# Mutating a nanobody against a response regulator transcription factor

The target was a response regulator transcription factor from Alphaproteobacteria, possibly a single domain of it: MSVEQKTRVLVIDDDPLILELVSTLLGTLECTVVGSALNGAEGLVLFTEERPDLVLLDFMMPGLSGLETLKKMLEIEPKATVVMLTAVENSAVSDDCILAGAQDFIRKDLPPNDLARRLSDLVNKIRIA

The starting nanobody, numbered sequentially like the target, was: QVQLQESGGGLVQPGGSLRLSCAASGSLSGLIAMGWYRQVPGKERELVATIFGDGFEAFADSARGRFTISRGNAKNTVYLQMNNLKPEDTAVYYCWSLRLVYGVTQTWGQGTQVTVSS

Co-folded model of the target and the binder:
């Protein structure tokens, strides 16, 4: 009962350090990491199995790109909430993700305190909505 | 390496208050956050409150509004002020720290018992 009140989060990033950092920071928030993946294909499998409330999706991945992964997720579940993780940004890349249906994006090169703050705001927004 | 020592636990009646303290010793290089988790026997450890180096605070829903978290002036001590305690707050409370040193490093204290009994 009370466990189902926590936001269920899937994290997809090809950098294991980013996966560990983001997952640990999410552990300091009112949410549950239901899965993590190092690539888009594994991420899509977990997406369909876990039906997360929130997906944190790396933009720059080898193989199936973040943008392609985002599009496939929204084909499966048009109302999915996907927030992109990016290291360095130009406006054309962020515009492409928003046009494809991403809810937002977060700079993963932020200082850990700032990243935690952005993740907290996101988790709280989803829980209220 | 970091070592954490909790204190301040005990027995209290419903509606009462307790203040937990956690003193950190050793290297604090790369410190991102300190905070408190709690564990009821047979259940998984759960978040209570976290405080980050810049003062950003995060609380579990069960704690929000009743508990406050703060750091001492030396920044190696963290306090959890628990007010309006309820029987469901009965648990072992663990101090916790998060550092970014050769990857992500979490450190846990040995725990202090809080018992809220009518």
């Amino acid at each position: 009962m009370s466990v189902e009140q926590k936001t269920r989060v899937l994290v997809i990033d090809d950098d294991p350090l980013i996966l560990e950092l983001v997952s640990t920071l999410l552990g300091t928030l009112e949410c549950t990491v239901v899965g993590s993946a190092l690539n888009g294909a594994e991420g899509l499998v977990l997406f369909t199995e876990e039906r997360p409330d929130l997906v944190l999706l790396d933009f720059m991945m080898p193989g199936l790109s973040g943008l392609e992964t985002l599009k496939k997720m929204l084909e499966i579940e048009p109302k999915a909430t996907v927030v992109m993780l990016t290291a360095v940004e130009n406006s054309a890349v962020s515009d492409d993700c928003i046009l494809a249906g991403a809810q937002d994006f977060i700079r993963k090169d932020l200082p850990p305190n700032d990243l935690a703050r952005r993740l907290s705001d996101l988790v709280n927004k989803i829980r209220i909505a | 390496q970091v070592q954490l020592q909790e204190s301040g636990g005990g027995l209290v009646q419903p509606g009462g208050s307790l203040r937990l303290s956690c003193a950190a010793s050793g290297s604090l290089s790369g410190l991102i956050a300190m905070g408190w988790y709690r564990q009821v026997p047979g259940k998984e450890r759960e978040l209570v409150a976290t405080i980050f180096g810049d003062g950003f605070e995060a609380f579990a829903d069960s704690a929000r509004g009743r508990f406050t978290i703060s750091r001492g002036n030396a920044k190696n001590t963290v306090y959890l002020q628990m007010n309006n305690l309820k029987p469901e707050d009965t648990a072992v409370y663990y101090c916790w720290s998060l550092r970014l040193v050769y990857g992500v490093t979490q450190t846990w204290g040995q725990g202090t018992q809080v018992t809220v009994s009518s």

All structures and binding effects described here were predicted by computation, and none is an experimental finding.

1. The first candidate carried S29F and I32V in the binder's CDR1. S29 had no steady target contact, while I32 lay against the target's P112. With these swapped in, the binder ended up stronger in the prediction, and both were kept. F29 made no steady contact either and V32 only grazed P112, but the binder's L100 now met the target's L21 and P112. The shorter valine may have let CDR3 settle onto this nonpolar patch, though neither mutation was tested alone.

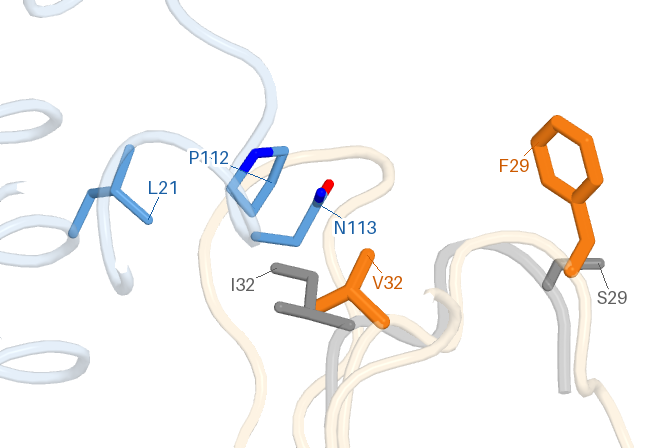
I32V and S29F with target residues L21, P112 and N113, showing old side chains in gray, new ones in orange and the target's residues in blue. Throughout, dashed lines are the polar contacts of just the one model drawn; the text goes by what most predictions agree on, which may be fewer bonds.

2. G53N in CDR2 and T105I in CDR3 replaced residues that had no steady contact with the target. For this binder, the pair helped predicted binding and was carried forward. Neither new residue made a steady contact, so the contacts did not explain the gain.

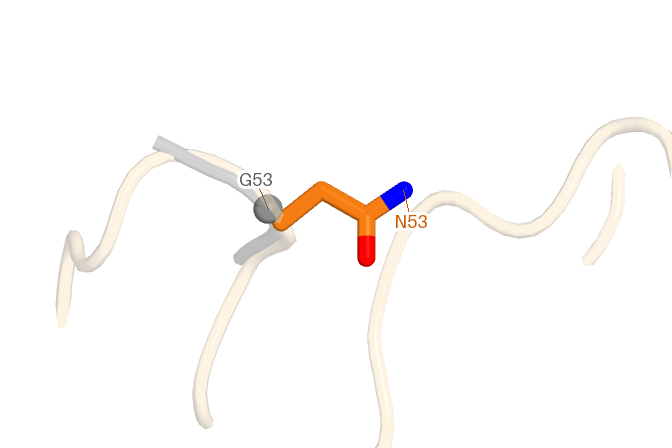
G53N, with no target residue close enough to be drawn.

3. V32S changed a CDR1 residue that by now rested on the target's P112, and V104F a CDR3 residue lying against its helical E20, L21 and T24. With both in place, the target was predicted to be engaged far worse than by the best design so far, and they were dropped. S32 lost hold of P112, while F104 kept the valine's partners. A lost nonpolar contact, crowding by the ring, or both could have been responsible.

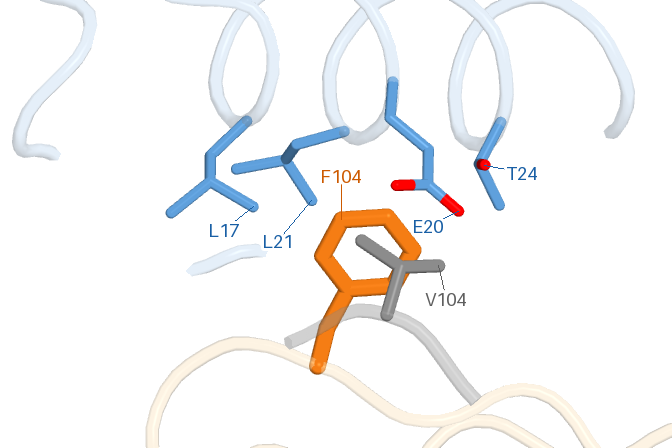
V104F with target residues L17, E20, L21 and T24.

4. Next came D54N in CDR2 and Q106K in CDR3. D54 had a hydrogen bond to the target's N113 and a salt bridge to its R117, despite the like charge of D114 nearby, and Q106 touched the target's T24. Introducing the pair gave looser predicted binding, so it was set aside. N54 still touched N113 but made neither bond, and K106 stayed on T24. The salt bridge was probably worth more than the relief of repulsion, and new contacts from the binder's N53 and W96 did not make up the difference.

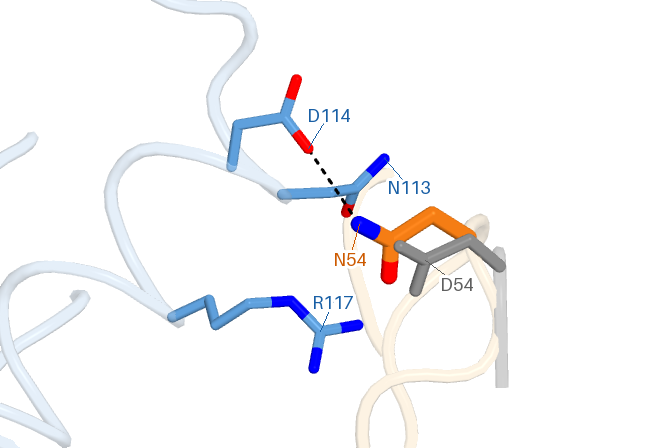
D54N with target residues N113, D114 and R117.

5. T50S in CDR2 and W96T in CDR3 shrank two side chains that pressed against the target's T28. When they were made, predicted binding was far poorer, and neither was retained. S50 formed a hydrogen bond to the T28 backbone, but T96 had no steady contact, and the binder's D54, D61 and Q106 each lost an interaction. Removing bulk around T28 seemed to loosen the wider interface.

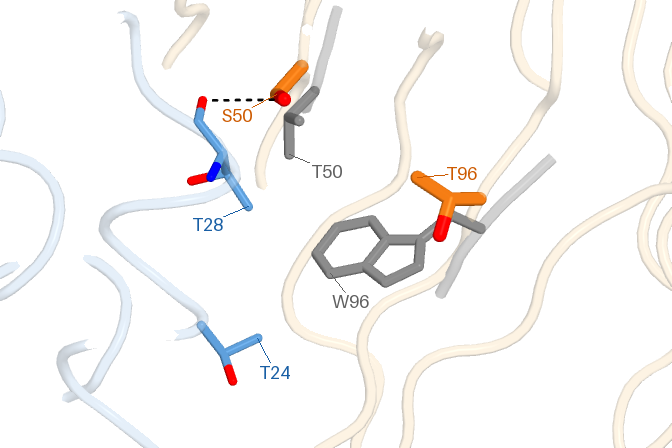
T50S and W96T with target residues T24 and T28.

6. This candidate combined A58T in CDR2 with G103R in CDR3. A58 only brushed the target's T28 and L29, and G103 its L17. Swapping them in produced a far stronger predicted binder, which became the best design so far. T58 hydrogen-bonded to the T28 backbone and lay against L29, and the binder's F52 now reached T28, while R103 still only brushed L17. Threonine, offering both a hydroxyl and a methyl group, was the likelier contributor, although it was not tested separately.

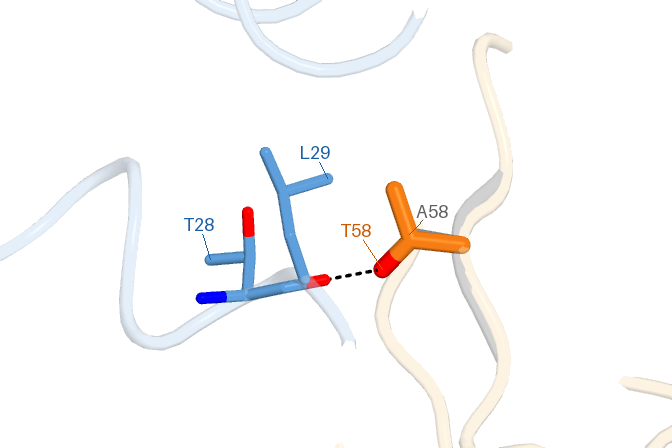
A58T with target residues T28 and L29.

7. F52Q and N53Y altered neighbors in CDR2. F52 bridged two target helices, touching L25 and T28 on one and N113 and A116 on the other, whereas N53 grazed N113. The pair severely hindered predicted binding and was discarded. No reliable bound arrangement emerged, so new contacts could not be assigned. Glutamine was plausibly a poor substitute for a ring lying on leucine and alanine.

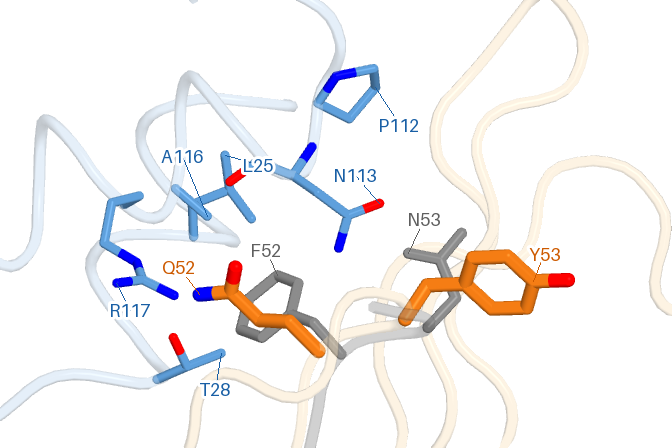
F52Q and N53Y with target residues L25, T28, P112, N113, A116 and R117.

8. F56L replaced a CDR2 ring lying along the target's helical A116, R117 and S120, and V104L lengthened the CDR3 residue on the target's E20, L21 and T24. With these in place, the target was engaged less well in the model, and the best design so far stood. L56 lost S120 and L104 lost T24. Both positions remained hydrophobic, which suggested that shape mattered at one or both.

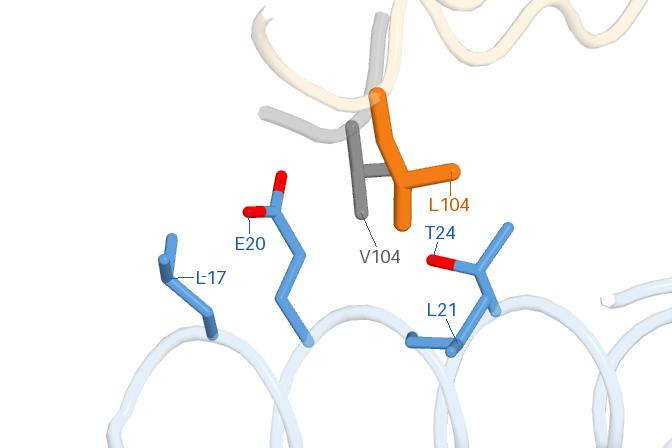
V104L with target residues L17, E20, L21 and T24.

9. F52L changed the ring between the target's helices, and L100K the CDR3 leucine on the target's P112. Introducing them led to much looser predicted binding, and they were not kept. The binder could not be placed with confidence. Leucine may have underfilled the space left by the ring, and lysine would have put a charge against nonpolar proline.

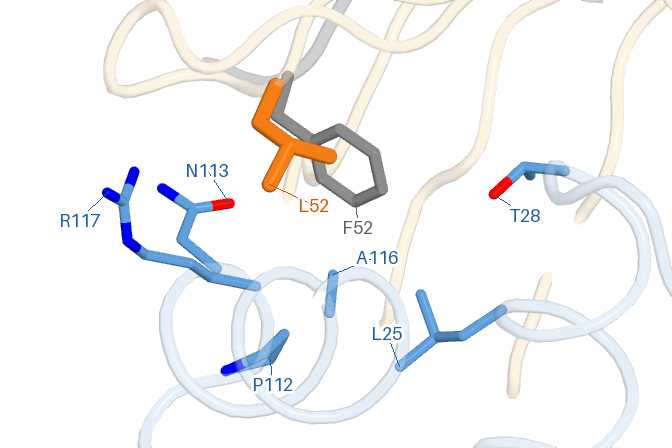
F52L with target residues L25, T28, P112, N113, A116 and R117.

10. F52L was then paired with F56L, replacing both CDR2 rings that met at the target's A116. Binding was expected to be far poorer, and the pair was rejected. No dependable complex was found. Because candidate 8 had still docked with F56L, suspicion fell mainly on position 52, where hydrophobicity alone seemed insufficient.

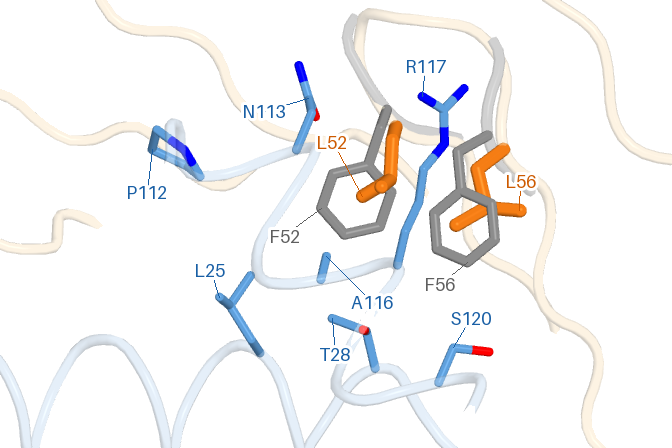
F52L and F56L with target residues L25, T28, P112, N113, A116, R117 and S120.

11. T58Q altered the CDR2 residue bonded to the target's T28 backbone and touching L29, while W96H altered the CDR3 ring on T28. With these swapped in, the binder ended up much weaker in the prediction, and both were dropped. Q58 kept L29 but bonded to the target's S120 instead, and H96 made no steady contact. The binder's F52 also lost L25 and T28, and its F56 lost A116. As in candidate 5, weakening the hold on T28 appeared to unsettle other contacts.

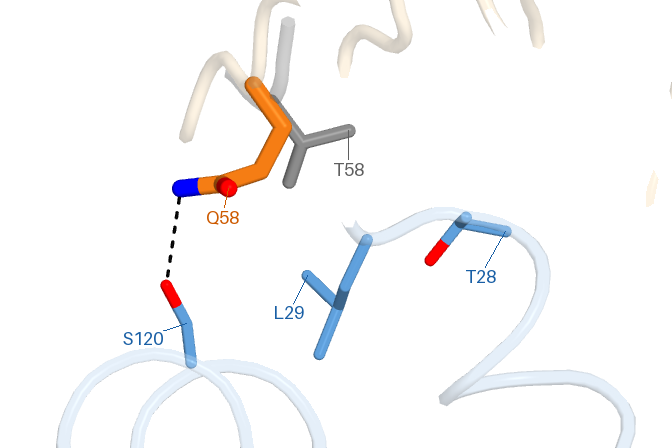
T58Q with target residues T28, L29 and S120.

12. F52E changed the ring spanning the target's L25 and A116, and L98F the CDR3 residue against the target's T24. For this binder, the combination greatly hindered predicted binding and went no further. The bound position was left uncertain. Burying a carboxylate among nonpolar groups would be costly, though F98 may also have crowded T24.

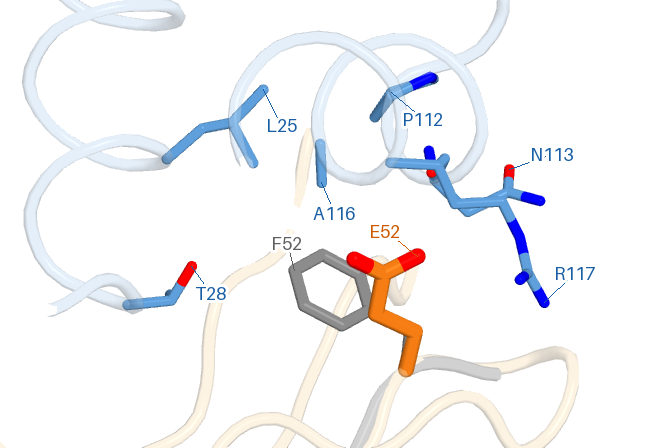
F52E, laid onto the earlier design's pose, with target residues L25, T28, P112, N113, A116 and R117.

13. F52N and F56V replaced the CDR2 rings that together covered the target from L25 across to S120. With both in place, predicted engagement was far worse than for the best design so far, which was retained. No trustworthy arrangement resulted, probably because these smaller side chains could not cover the same surface.

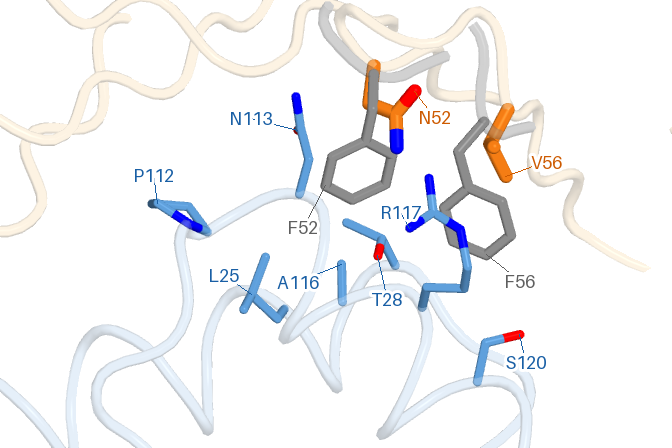
F52N and F56V with target residues L25, T28, P112, N113, A116, R117 and S120.

14. F52R and T58G changed two CDR2 residues that held the target's T28, one through its ring and the other through a hydrogen bond. Introducing them gave far looser predicted binding, and they were abandoned. The model settled on no convincing complex. Arginine would have brought charge to a largely nonpolar site near the target's R117, and glycine had no side chain to replace threonine's.

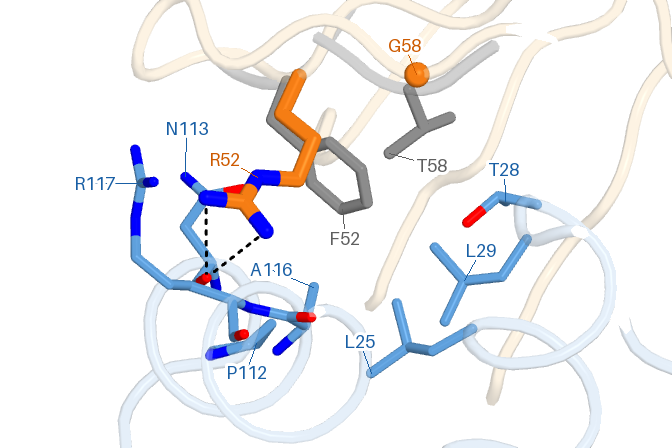
F52R and T58G with target residues L25, T28, L29, P112, N113, A116 and R117.

15. F56H altered the CDR2 ring on the target's A116, R117 and S120, and L98Q the CDR3 leucine on its T24. When both were made, binding was expected to be much poorer, so neither was kept. The binder's placement was unreliable. Each mutation made a nonpolar contact residue more polar, and either might have accounted for the loss.

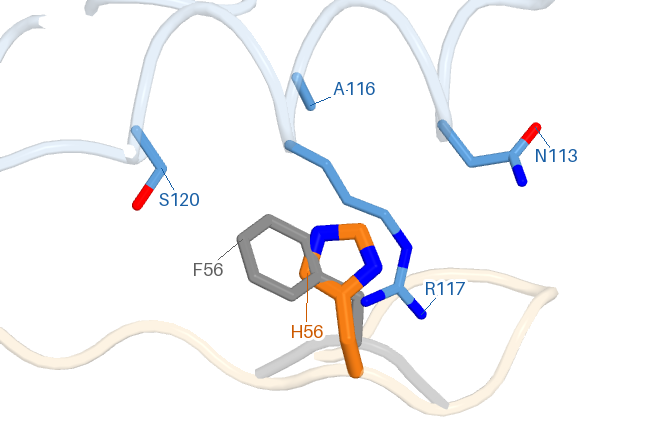
F56H, laid onto the earlier design's pose, with target residues N113, A116, R117 and S120.

16. D54L and T58K, both in CDR2, replaced the partner of the target's N113 and R117 and the hydrogen-bond donor to its T28 backbone. Swapping them in left a far weaker predicted binder, which was discarded. It had no well-defined position on the target. Leucine could form neither of aspartate's bonds, and lysine was probably too long to stand in for threonine.

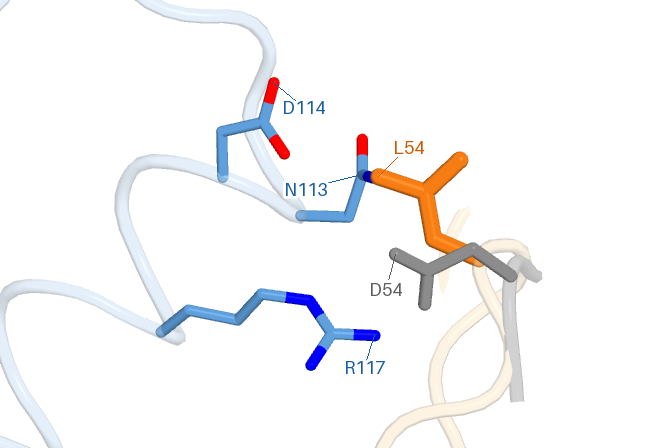
D54L, laid onto the earlier design's pose, with target residues N113, D114 and R117.

17. N53V and F56W changed the CDR2 residue grazing the target's N113 and the ring along its A116, R117 and S120. The pair was roughly neutral for predicted binding and was not adopted. V53 made no steady contact and W56 kept the phenylalanine's partners, although the binder's T58 slipped off the target's L29. Position 56 apparently had room for a larger hydrophobic ring.

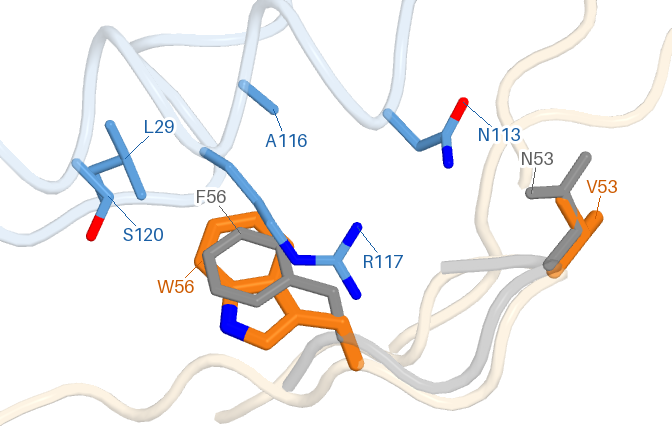
F56W and N53V with target residues L29, N113, A116, R117 and S120.

The best design overall was candidate 6, which carried S29F, I32V, G53N, A58T, G103R and T105I. It had a confidently modelled interface and was predicted to bind far better than the starting nanobody.

Its sequence was: QVQLQESGGGLVQPGGSLRLSCAASGSLFGLVAMGWYRQVPGKERELVATIFNDGFETFADSARGRFTISRGNAKNTVYLQMNNLKPEDTAVYYCWSLRLVYRVIQTWGQGTQVTVSS

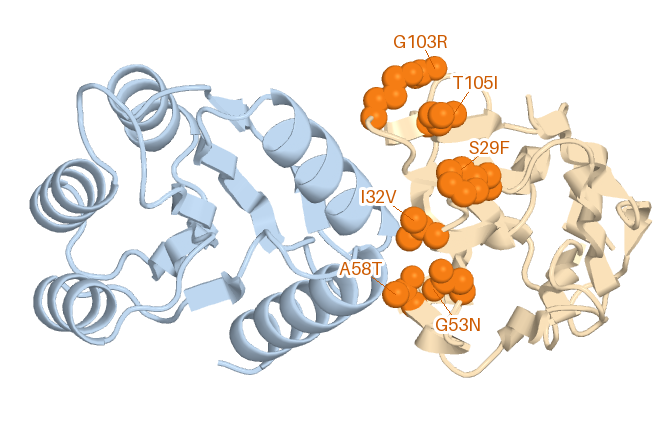
The whole final complex, with the target in pale blue, the binder in pale orange and the side chains that differ from the start as orange spheres.

Although mutations were always tested in pairs, the predictions favored a consistent interface. At its center, the binder's F52 bridged the target's L25 and A116, and every candidate that replaced it fared far worse. Beside it, a large hydrophobic ring at binder position 56, phenylalanine or tryptophan, covered the target's A116, R117 and S120. The target's T28 was best enclosed by the binder's T50 and W96, with T58 bonding to its backbone. Aspartate was favored at binder position 54, facing the target's N113 and R117.

Around this core, the predictions favored nonpolar binder residues of moderate size: V32 and L100 on the target's P112, and L98 and V104 on the helix bearing its T24. The binder's framework also contributed, with Y37 bonding to the target's G27 backbone, L47 lying on its T28 and L29, and D61 pairing with its R127, though these positions were never varied. The changes to avoid, by these predictions, were shrinking the rings at 52, 56 or 96, putting polar or charged groups in place of nonpolar contacts, removing the charge at 54, and departing from threonine at 58 or valine at 104.